A site where exposed hydrophobic side chains sit among histidines and basic residues poses a chemical problem: a binder must cover the oily surface without leaving polar groups buried and unpaired. The metal binding domain of Ada from Chitinophaga presented such a site, largely on helices, to a 94-residue minibinder. All structures here were models, and every effect on binding came from a calculation rather than an experiment.

Target sequence: MWYHRDLHWLQLGRLIHQEKITLGGNQSLKIYGTLSCYSGKRMKNANRVFFADEAEAIRNGYRPCAHCRRAAYLNWKLIAGSK

Starting binder: SKPFEERSVEEQLDLLAAAMSDLPGTPPSLSRDYVRRIRAAGDEDARRLIREMSDDFNRHLRNLPLEIQLRFALAVYTGDEAALAAAREAARNQ

This is the structural model for those sequences.
Amino acid sequence: MWYHRDLHWLQLGRLIHQEKITLGGNQSLKIYGTLSCYSGKRMKNANRVFFADEAEAIRNGYRPCAHCRRAAYLNWKLIAGSK
Amino acid sequence: SKPFEERSVEEQLDLLAAAMSDLPGTPPSLSRDYVRRIRAAGDEDARRLIREMSDDFNRHLRNLPLEIQLRFALAVYTGDEAALAAAREAARNQ
Repeated sequence: MWYHRDLHWLQLGRLIHQEKITLGGNQSLKIYGTLSCYSGKRMKNANRVFFADEAEAIRNGYRPCAHCRRAAYLNWKLIAGSK
Repeated sequence: SKPFEERSVEEQLDLLAAAMSDLPGTPPSLSRDYVRRIRAAGDEDARRLIREMSDDFNRHLRNLPLEIQLRFALAVYTGDEAALAAAREAARNQ
């Protein structure tokens, strides 16, 4: 998991290009989603985090966004409901 | 495409100078001053100054929406001049 505030812009570009970052998230809400959904003007930089994949986001206690990651959200909901 | 770290000093300078060109909130003299200093320097000093230029750009870039920051980052990292021109246009329209 990467904090946006700790990343230099060229380091962020490298990690995205190398597919070492594929998802974004909001650390206040503990929700992850697509980079495009989690790179918008409305999210504060202090809340923004990045993940390599869904497994990393889930390990860090993040749930999928019900809007931009709808299929993942439904699967997460099924797994969470079965506990 | 060739990663930014693998490019020549001149290629790195050209990409950064293009990225900083006409960026809102960035003093026009900043890019010009870096270009002069880097072209006058030896290779090792030029690489250090390029890092300083990139760090200064990072501070100005953070005033833009992250979406635009990512477009600059990817365009410069990969040397995609068309993407870089598009990122500059998006920044001017903020």

The starting binder approached mainly through helices 3 and 4, with several side chains gathered around the target's Trp9. All mutations were in the binder.

## Design 1: position 78

Tryptophan was put in place of Thr78, a helix 4 residue resting against the target's His17. The mutation was predicted to be deleterious. The indole reached only that same histidine, while binder Tyr77 lost its hold on His17 and binder Leu66 left the target's His4. The added bulk may have displaced existing packing.

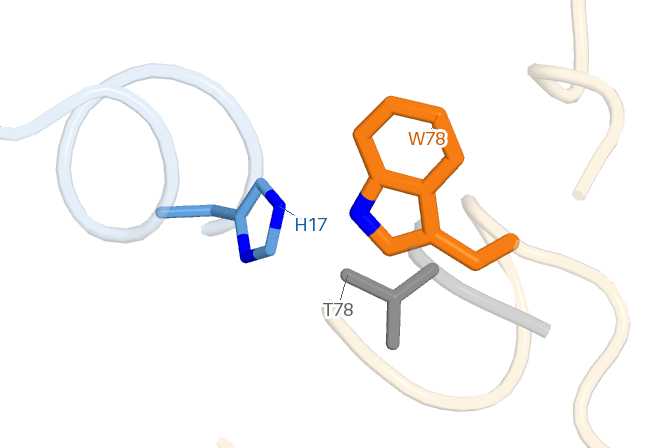
Tryptophan in place of Thr78 beside His17, with the old side chain gray, the new one orange and target residues blue. These views use one predicted model apiece and draw its polar contacts as dashes; only those that persist from model to model count as bonds in the text.

## Design 2: position 58

Asn58, on helix 3, lay against the target's His8 and Trp9 and hydrogen-bonded to the Trp9 backbone. Valine in its place was expected to reduce affinity. Only the packing on Trp9 survived, and the short side chain probably buried too little to repay the lost hydrogen bond.

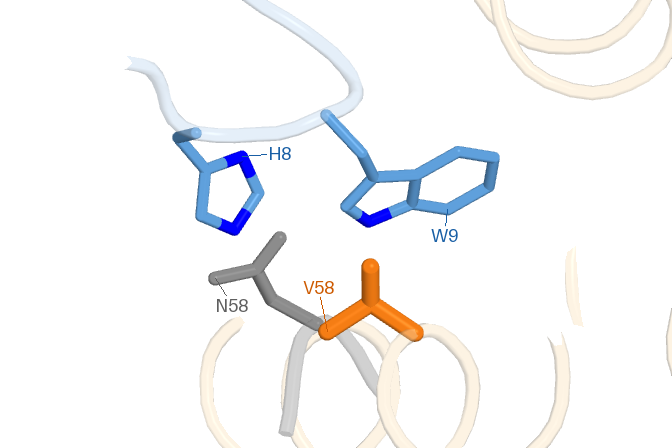
Valine in place of Asn58, near the target's His8 and Trp9.

## Design 3: position 58

Phenylalanine was next tried in place of Asn58, the partner of the target's His8 and Trp9. This was predicted to be beneficial, and it became the best design so far. Phe58 also touched only Trp9, but the binder shifted: its Phe4 and Ser54 now packed on Trp9 and its Glu67 on the target's Ser36, while Leu16 left Trp9 and Ser54 lost some hydrogen bonding. A broad ring against the indole plausibly offered what valine could not.

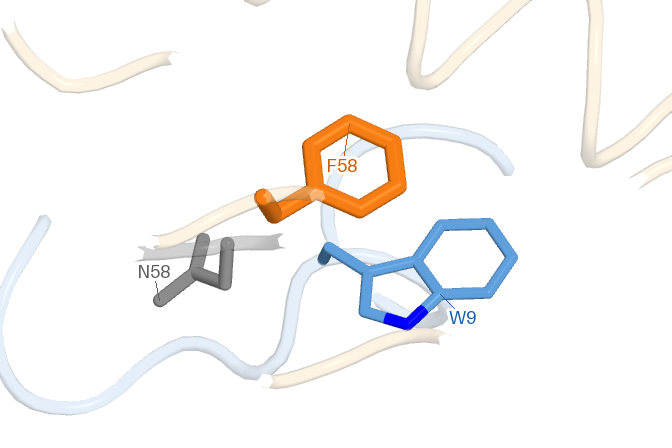
Phenylalanine in place of Asn58 at the target's Trp9, with the old binder laid onto the new pose.

## Design 4: positions 58, 66 and 67

Glutamate went in place of Phe58, and methionine in place of both Leu66 and Glu67 on helix 4. The old residues had touched, respectively, the target's Trp9; Ser39, Arg48 and Phe50; and Ser36. The combination was predicted to be neutral and was not kept. Glu58 packed on Trp9 and restored the hydrogen bond to its backbone, Met66 traded Phe50 for His4, and Met67 added packing and a backbone hydrogen bond with Ser39. Gains and losses may have cancelled.

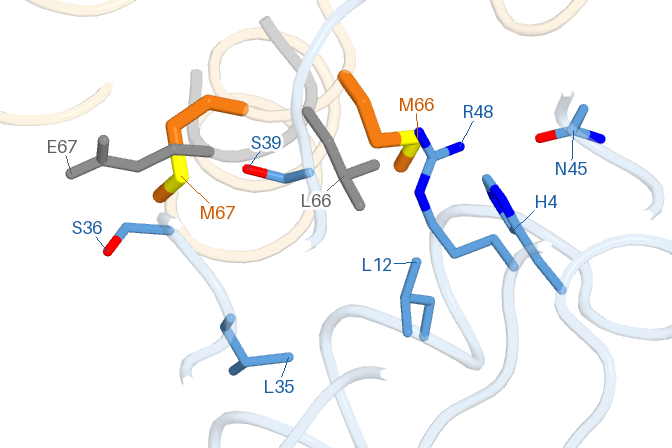
Methionines in place of Leu66 and Glu67, with target residues including His4, Ser36, Ser39 and Arg48.

## Design 5: position 55

Asp55, on helix 3 of the Phe58 design, hydrogen-bonded to the target's His8. Leucine in its place was expected to hurt considerably. It packed against His8 but could not bond to it, and binder Phe4 and Glu67 lost their contacts with Trp9 and Ser36. The histidine seemed to favor a polar partner here.

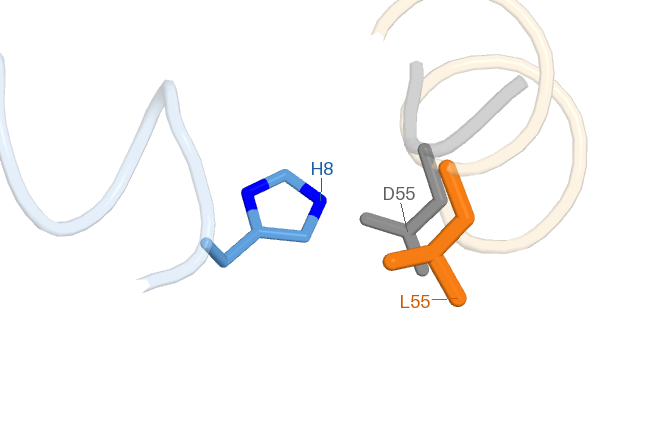
Leucine in place of Asp55 near the target's His8, with the old binder laid onto the new pose.

## Design 6: position 70

Lysine was placed at Leu70, where helix 4 covered the target's Leu12, Ile16 and Leu35. A large loss of affinity was expected. Lys70 still reached Ile16 and Leu35 but not Leu12, and bringing a charged amine into this hydrophobic patch probably carried a desolvation cost.

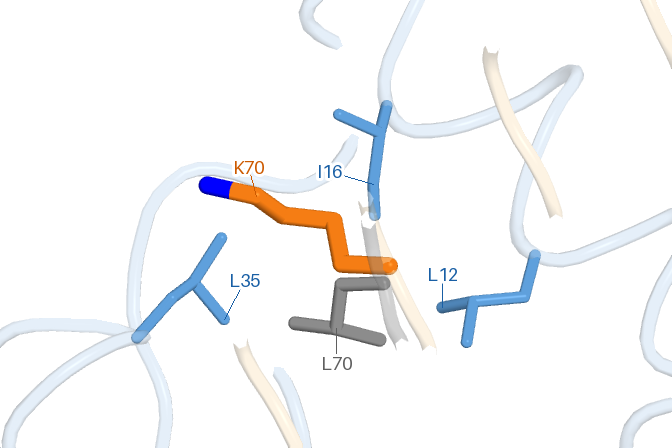
Lysine in place of Leu70, among the target's Leu12, Ile16 and Leu35.

## Design 7: position 77

Tyr77, on helix 4, stretched across the target's Leu10, Gly13, Arg14 and His17. Histidine in its place was predicted to be strongly deleterious. The smaller, more polar ring missed Leu10, and binder Leu74 came off the target's Ile16, suggesting poorer coverage of this helical face.

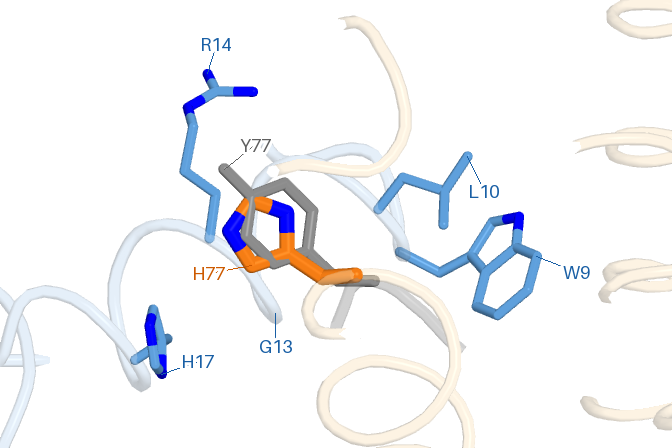
Histidine in place of Tyr77, facing the target's Trp9, Leu10, Gly13, Arg14 and His17.

## Design 8: position 77

Methionine was then tried in place of Tyr77, over the same stretch from Leu10 to His17. It too was expected to reduce affinity sharply. Met77 held Leu10 and Arg14 but not Gly13 or His17, and binder Leu70 and Leu74 lost the target's Leu35 and Ile16. In this setting, the flexible chain apparently covered too little of the face.

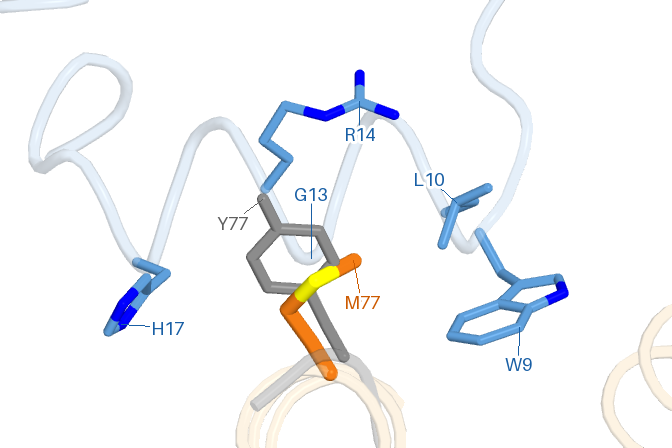
Methionine in place of Tyr77, with the target's Trp9, Leu10, Gly13, Arg14 and His17.

## Design 9: position 62

Arg62, on helix 3, only grazed the target's Asn45. Methionine in its place was predicted to be neutral, and arginine was retained. Met62 found no consistent partner, as might be expected at the rim of an interface.

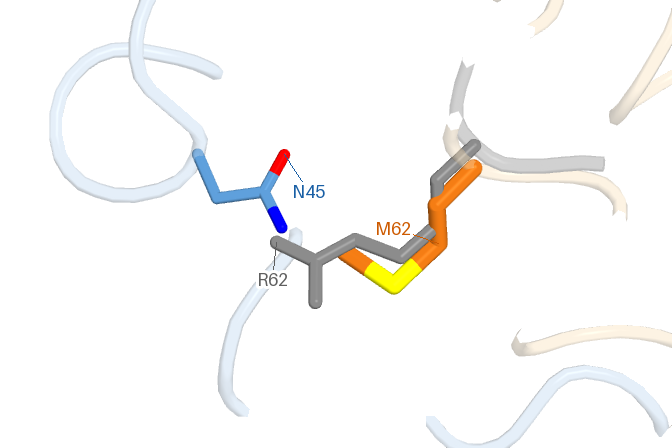
Methionine in place of Arg62, near the target's Asn45.

## Design 10: position 55

Methionine was put in place of Asp55, the hydrogen-bond partner of the target's His8. The prediction was strongly deleterious. Like leucine, methionine merely lay against the histidine. Binder Ser54 picked up a hydrogen bond to His8, but that apparently could not stand in for the carboxylate.

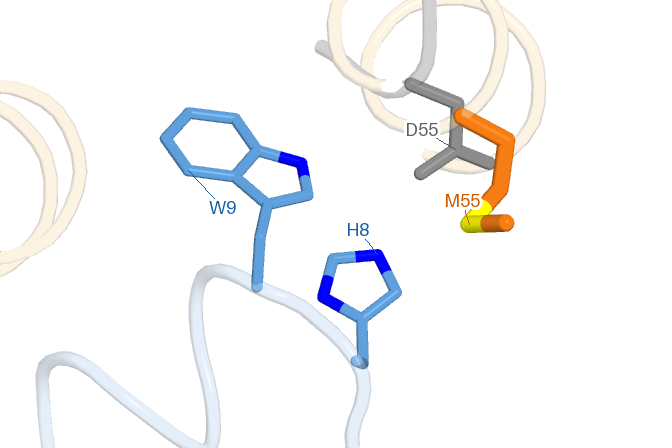
Methionine in place of Asp55, beside the target's His8 and Trp9.

## Design 11: position 55

Tyrosine in place of Asp55 brought a ring and a hydroxyl to the position bonded to the target's His8. This was expected to hurt badly. Tyr55 packed on His8 without a hydrogen bond, and binder Phe4 again left Trp9. Branched, flexible and aromatic replacements had now fared alike, pointing to the short carboxylate as the useful feature.

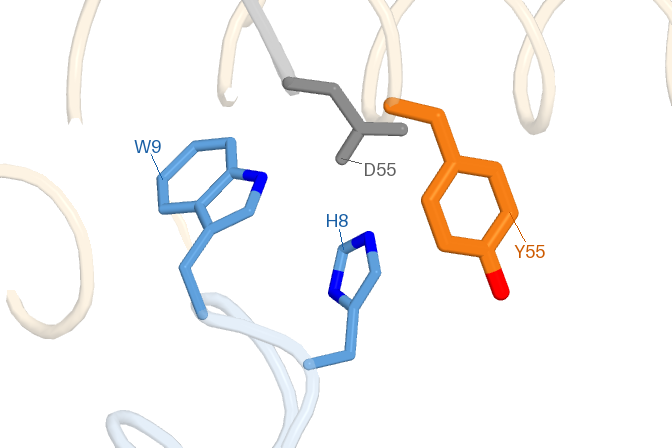
Tyrosine in place of Asp55, beside the target's His8 and Trp9.

## Design 12: positions 66, 67 and 77

Methionine went in place of Leu66, glutamine in place of Glu67 and arginine in place of Tyr77. The originals had touched the target's Ser39, Arg48 and Phe50; Ser36; and the face from Leu10 to His17. Together the mutations were predicted to be highly deleterious. The binder could not be placed reliably, so new contacts were unknown. Repulsion between Arg77 and the target's Arg14 was one possibility, though no mutation could be singled out.

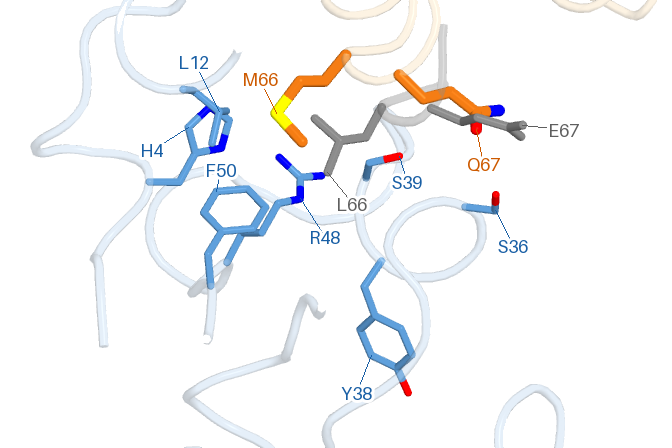
Methionine in place of Leu66 and glutamine in place of Glu67, with target residues including Ser36, Ser39, Arg48 and Phe50.

## Design 13: position 4

Phe4, in the binder's N-terminal loop, packed against the target's Trp9 and Leu10. Isoleucine in its place was expected to reduce affinity greatly. Ile4 lost Trp9 and only brushed Leu10, so the ring's reach seemed to matter beyond its hydrophobicity.

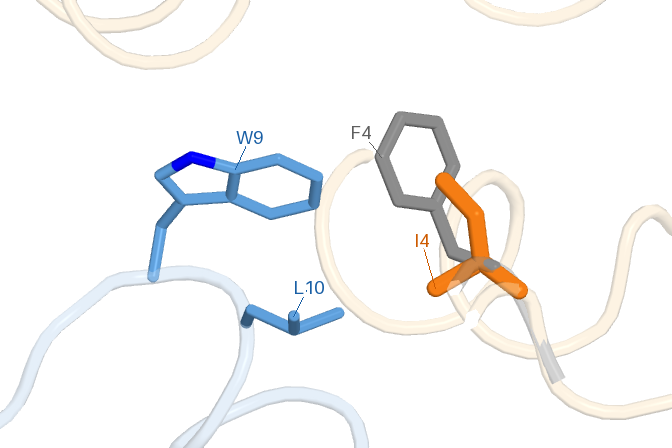
Isoleucine in place of Phe4, near the target's Trp9 and Leu10.

## Design 14: position 73

Ala73, on helix 4, made only glancing contact with the target's Trp9 and Gly13. Histidine in its place was predicted to be markedly deleterious. It did pack against Trp9 and Leu12, so lost contact was not the explanation. Burying polar ring nitrogens without partners may have been costly.

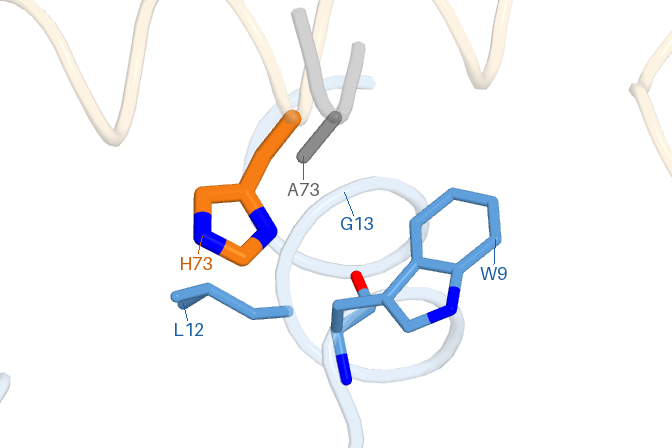
Histidine in place of Ala73, by the target's Trp9, Leu12 and Gly13.

## Design 15: positions 4, 54 and 77

This design had tyrosine in place of Phe4, phenylalanine in place of Ser54 and threonine in place of Tyr77. Phe4 had touched the target's Trp9 and Leu10, Ser54 on helix 3 had packed on and hydrogen-bonded to Trp9, and Tyr77 had spanned Leu10 to His17. The set was expected to hurt severely, and no dependable binding arrangement emerged. Crowding at Trp9 or lost coverage at position 77 might have contributed.

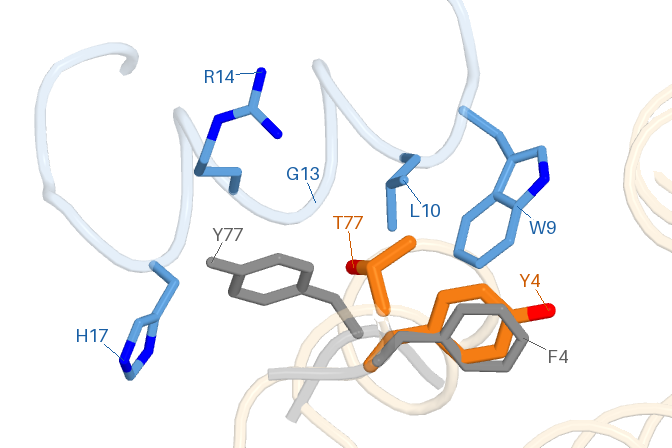
Threonine in place of Tyr77 and tyrosine in place of Phe4, laid onto the earlier pose beside the target's Trp9, Leu10, Gly13, Arg14 and His17.

## Design 16: position 73

Isoleucine was tried in place of Ala73, which had scarcely reached the target's Trp9 and Gly13. It was expected to enhance affinity, and the design, which kept Phe58, became the best so far. Ile73 packed against Trp9. The contrast with histidine suggested a space that rewarded filling by a nonpolar side chain.

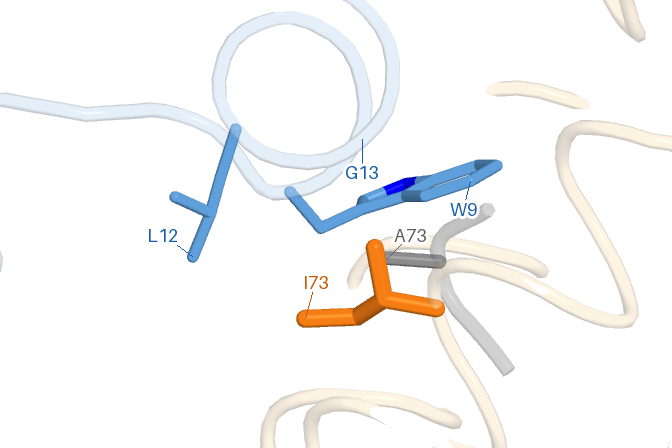
Isoleucine in place of Ala73, by the target's Trp9, Leu12 and Gly13.

## Design 17: positions 54, 70 and 77

Alanine went in place of Ser54, isoleucine in place of Leu70 and methionine in place of Tyr77. Ser54 had packed on and bonded to the target's Trp9, Leu70 had touched Leu12 and Leu35, and Tyr77 had covered Leu10, Gly13, Arg14 and His17. The combination was predicted to be beneficial and was carried forward as the best design so far.

Ala54 still packed on Trp9, which now hydrogen-bonded to binder Asp55, and Ile70 exchanged Leu12 for Ile16. Met77 reached all of the tyrosine's partners, as it had not in design 8. Its fit probably depended on the altered neighbors, including Ile73, but no single mutation could be credited.

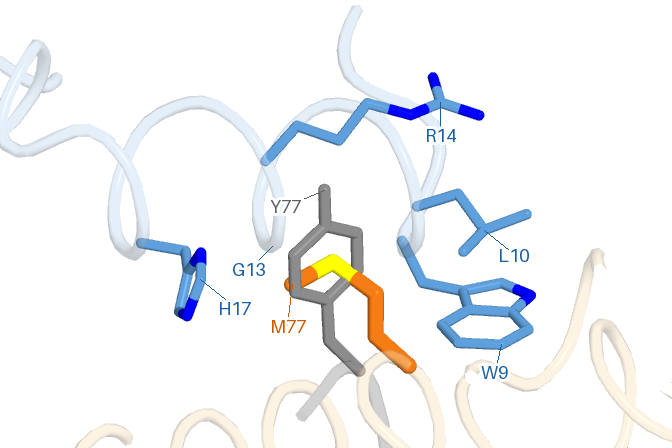
Methionine in place of Tyr77, across from the target's Trp9, Leu10, Gly13, Arg14 and His17.

## Design 18: position 74

Leu74, on helix 4, rested on the target's Gly13. Glycine in its place was expected to hurt. Gly74 made no lasting contact, probably leaving a gap over the target's glycine, and its flexibility may also have weakened the binder's helix.

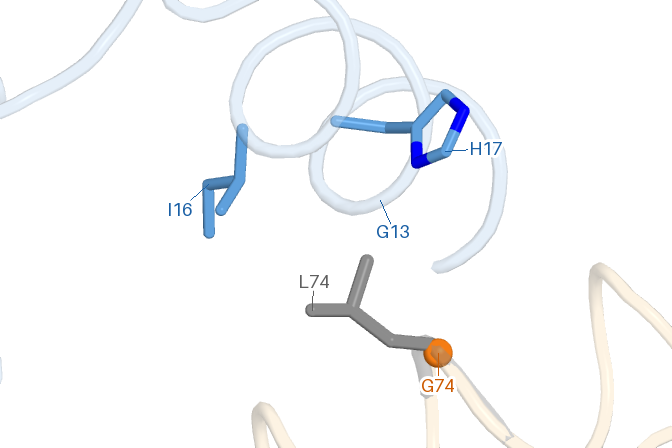
Glycine in place of Leu74, opposite the target's Gly13, Ile16 and His17.

## Design 19: positions 5, 55 and 66

Glutamine went in place of Glu5, tyrosine in place of Asp55 and aspartate in place of Leu66. Glu5, in the N-terminal loop, had touched the target's Leu10 and formed a salt bridge with Arg14. Asp55 had bonded to His8 and Trp9, and Leu66 had packed on Arg48 and Phe50. The trio was predicted to be strongly deleterious, and the complex could not be modelled with confidence. Tyr55 had already fared badly alone, while the other mutations' shares remained unknown.

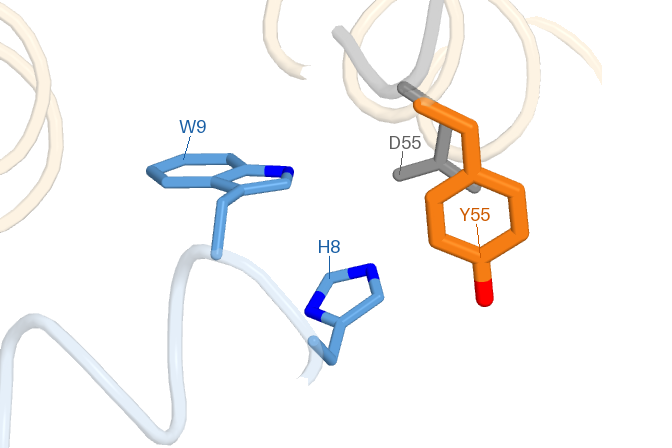
Tyrosine in place of Asp55, laid onto the earlier pose near the target's His8 and Trp9.

## The overall design

The best overall was design 17, carrying Ala54, Phe58, Ile70, Ile73 and Met77. Its interface was modelled with confidence, and it was expected to bind far better than the starting design.

Final binder: SKPFEERSVEEQLDLLAAAMSDLPGTPPSLSRDYVRRIRAAGDEDARRLIREMADDFFRHLRNLPLEIQIRFILAVMTGDEAALAAAREAARNQ

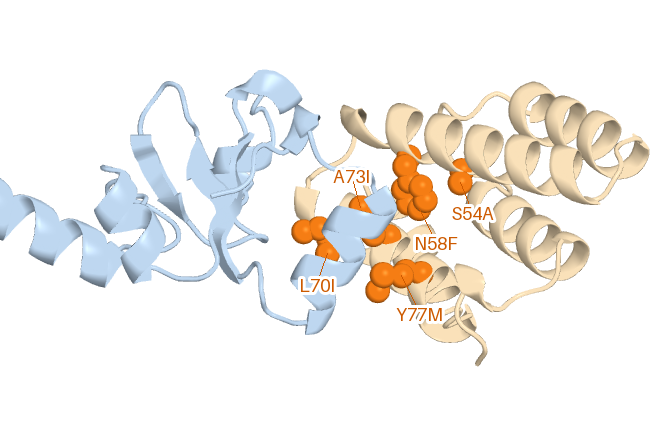
The whole final complex, with the target pale blue, the binder pale orange and side chains that differ from the start as orange spheres.

## What this target wants

The predictions favored enclosing the target's Trp9 in nonpolar side chains: phenylalanine at binder positions 4 and 58 and isoleucine at 73, joined by Ala54 and Val76. Beside this cluster they favored aspartate at 55, hydrogen-bonded to the target's His8 and Trp9.

Along helix 4, the preference was for leucine or isoleucine at 70 over the patch around the target's Leu35, and leucine at 74 over Gly13. Position 77 needed to span the target's Leu10 to His17, which tyrosine did, and methionine did only in the remodelled setting. Binder Leu66 on Arg48 and Phe50, and the salt bridge from binder Glu5 to Arg14, belonged to the final interface but were never tested alone.

The predictions argued against replacing Asp55 with a hydrophobic or aromatic residue, placing lysine at 70 or histidine at 73 or 77, shortening the side chains at 4 and 74, using valine at 58, and adding tryptophan's bulk at 78.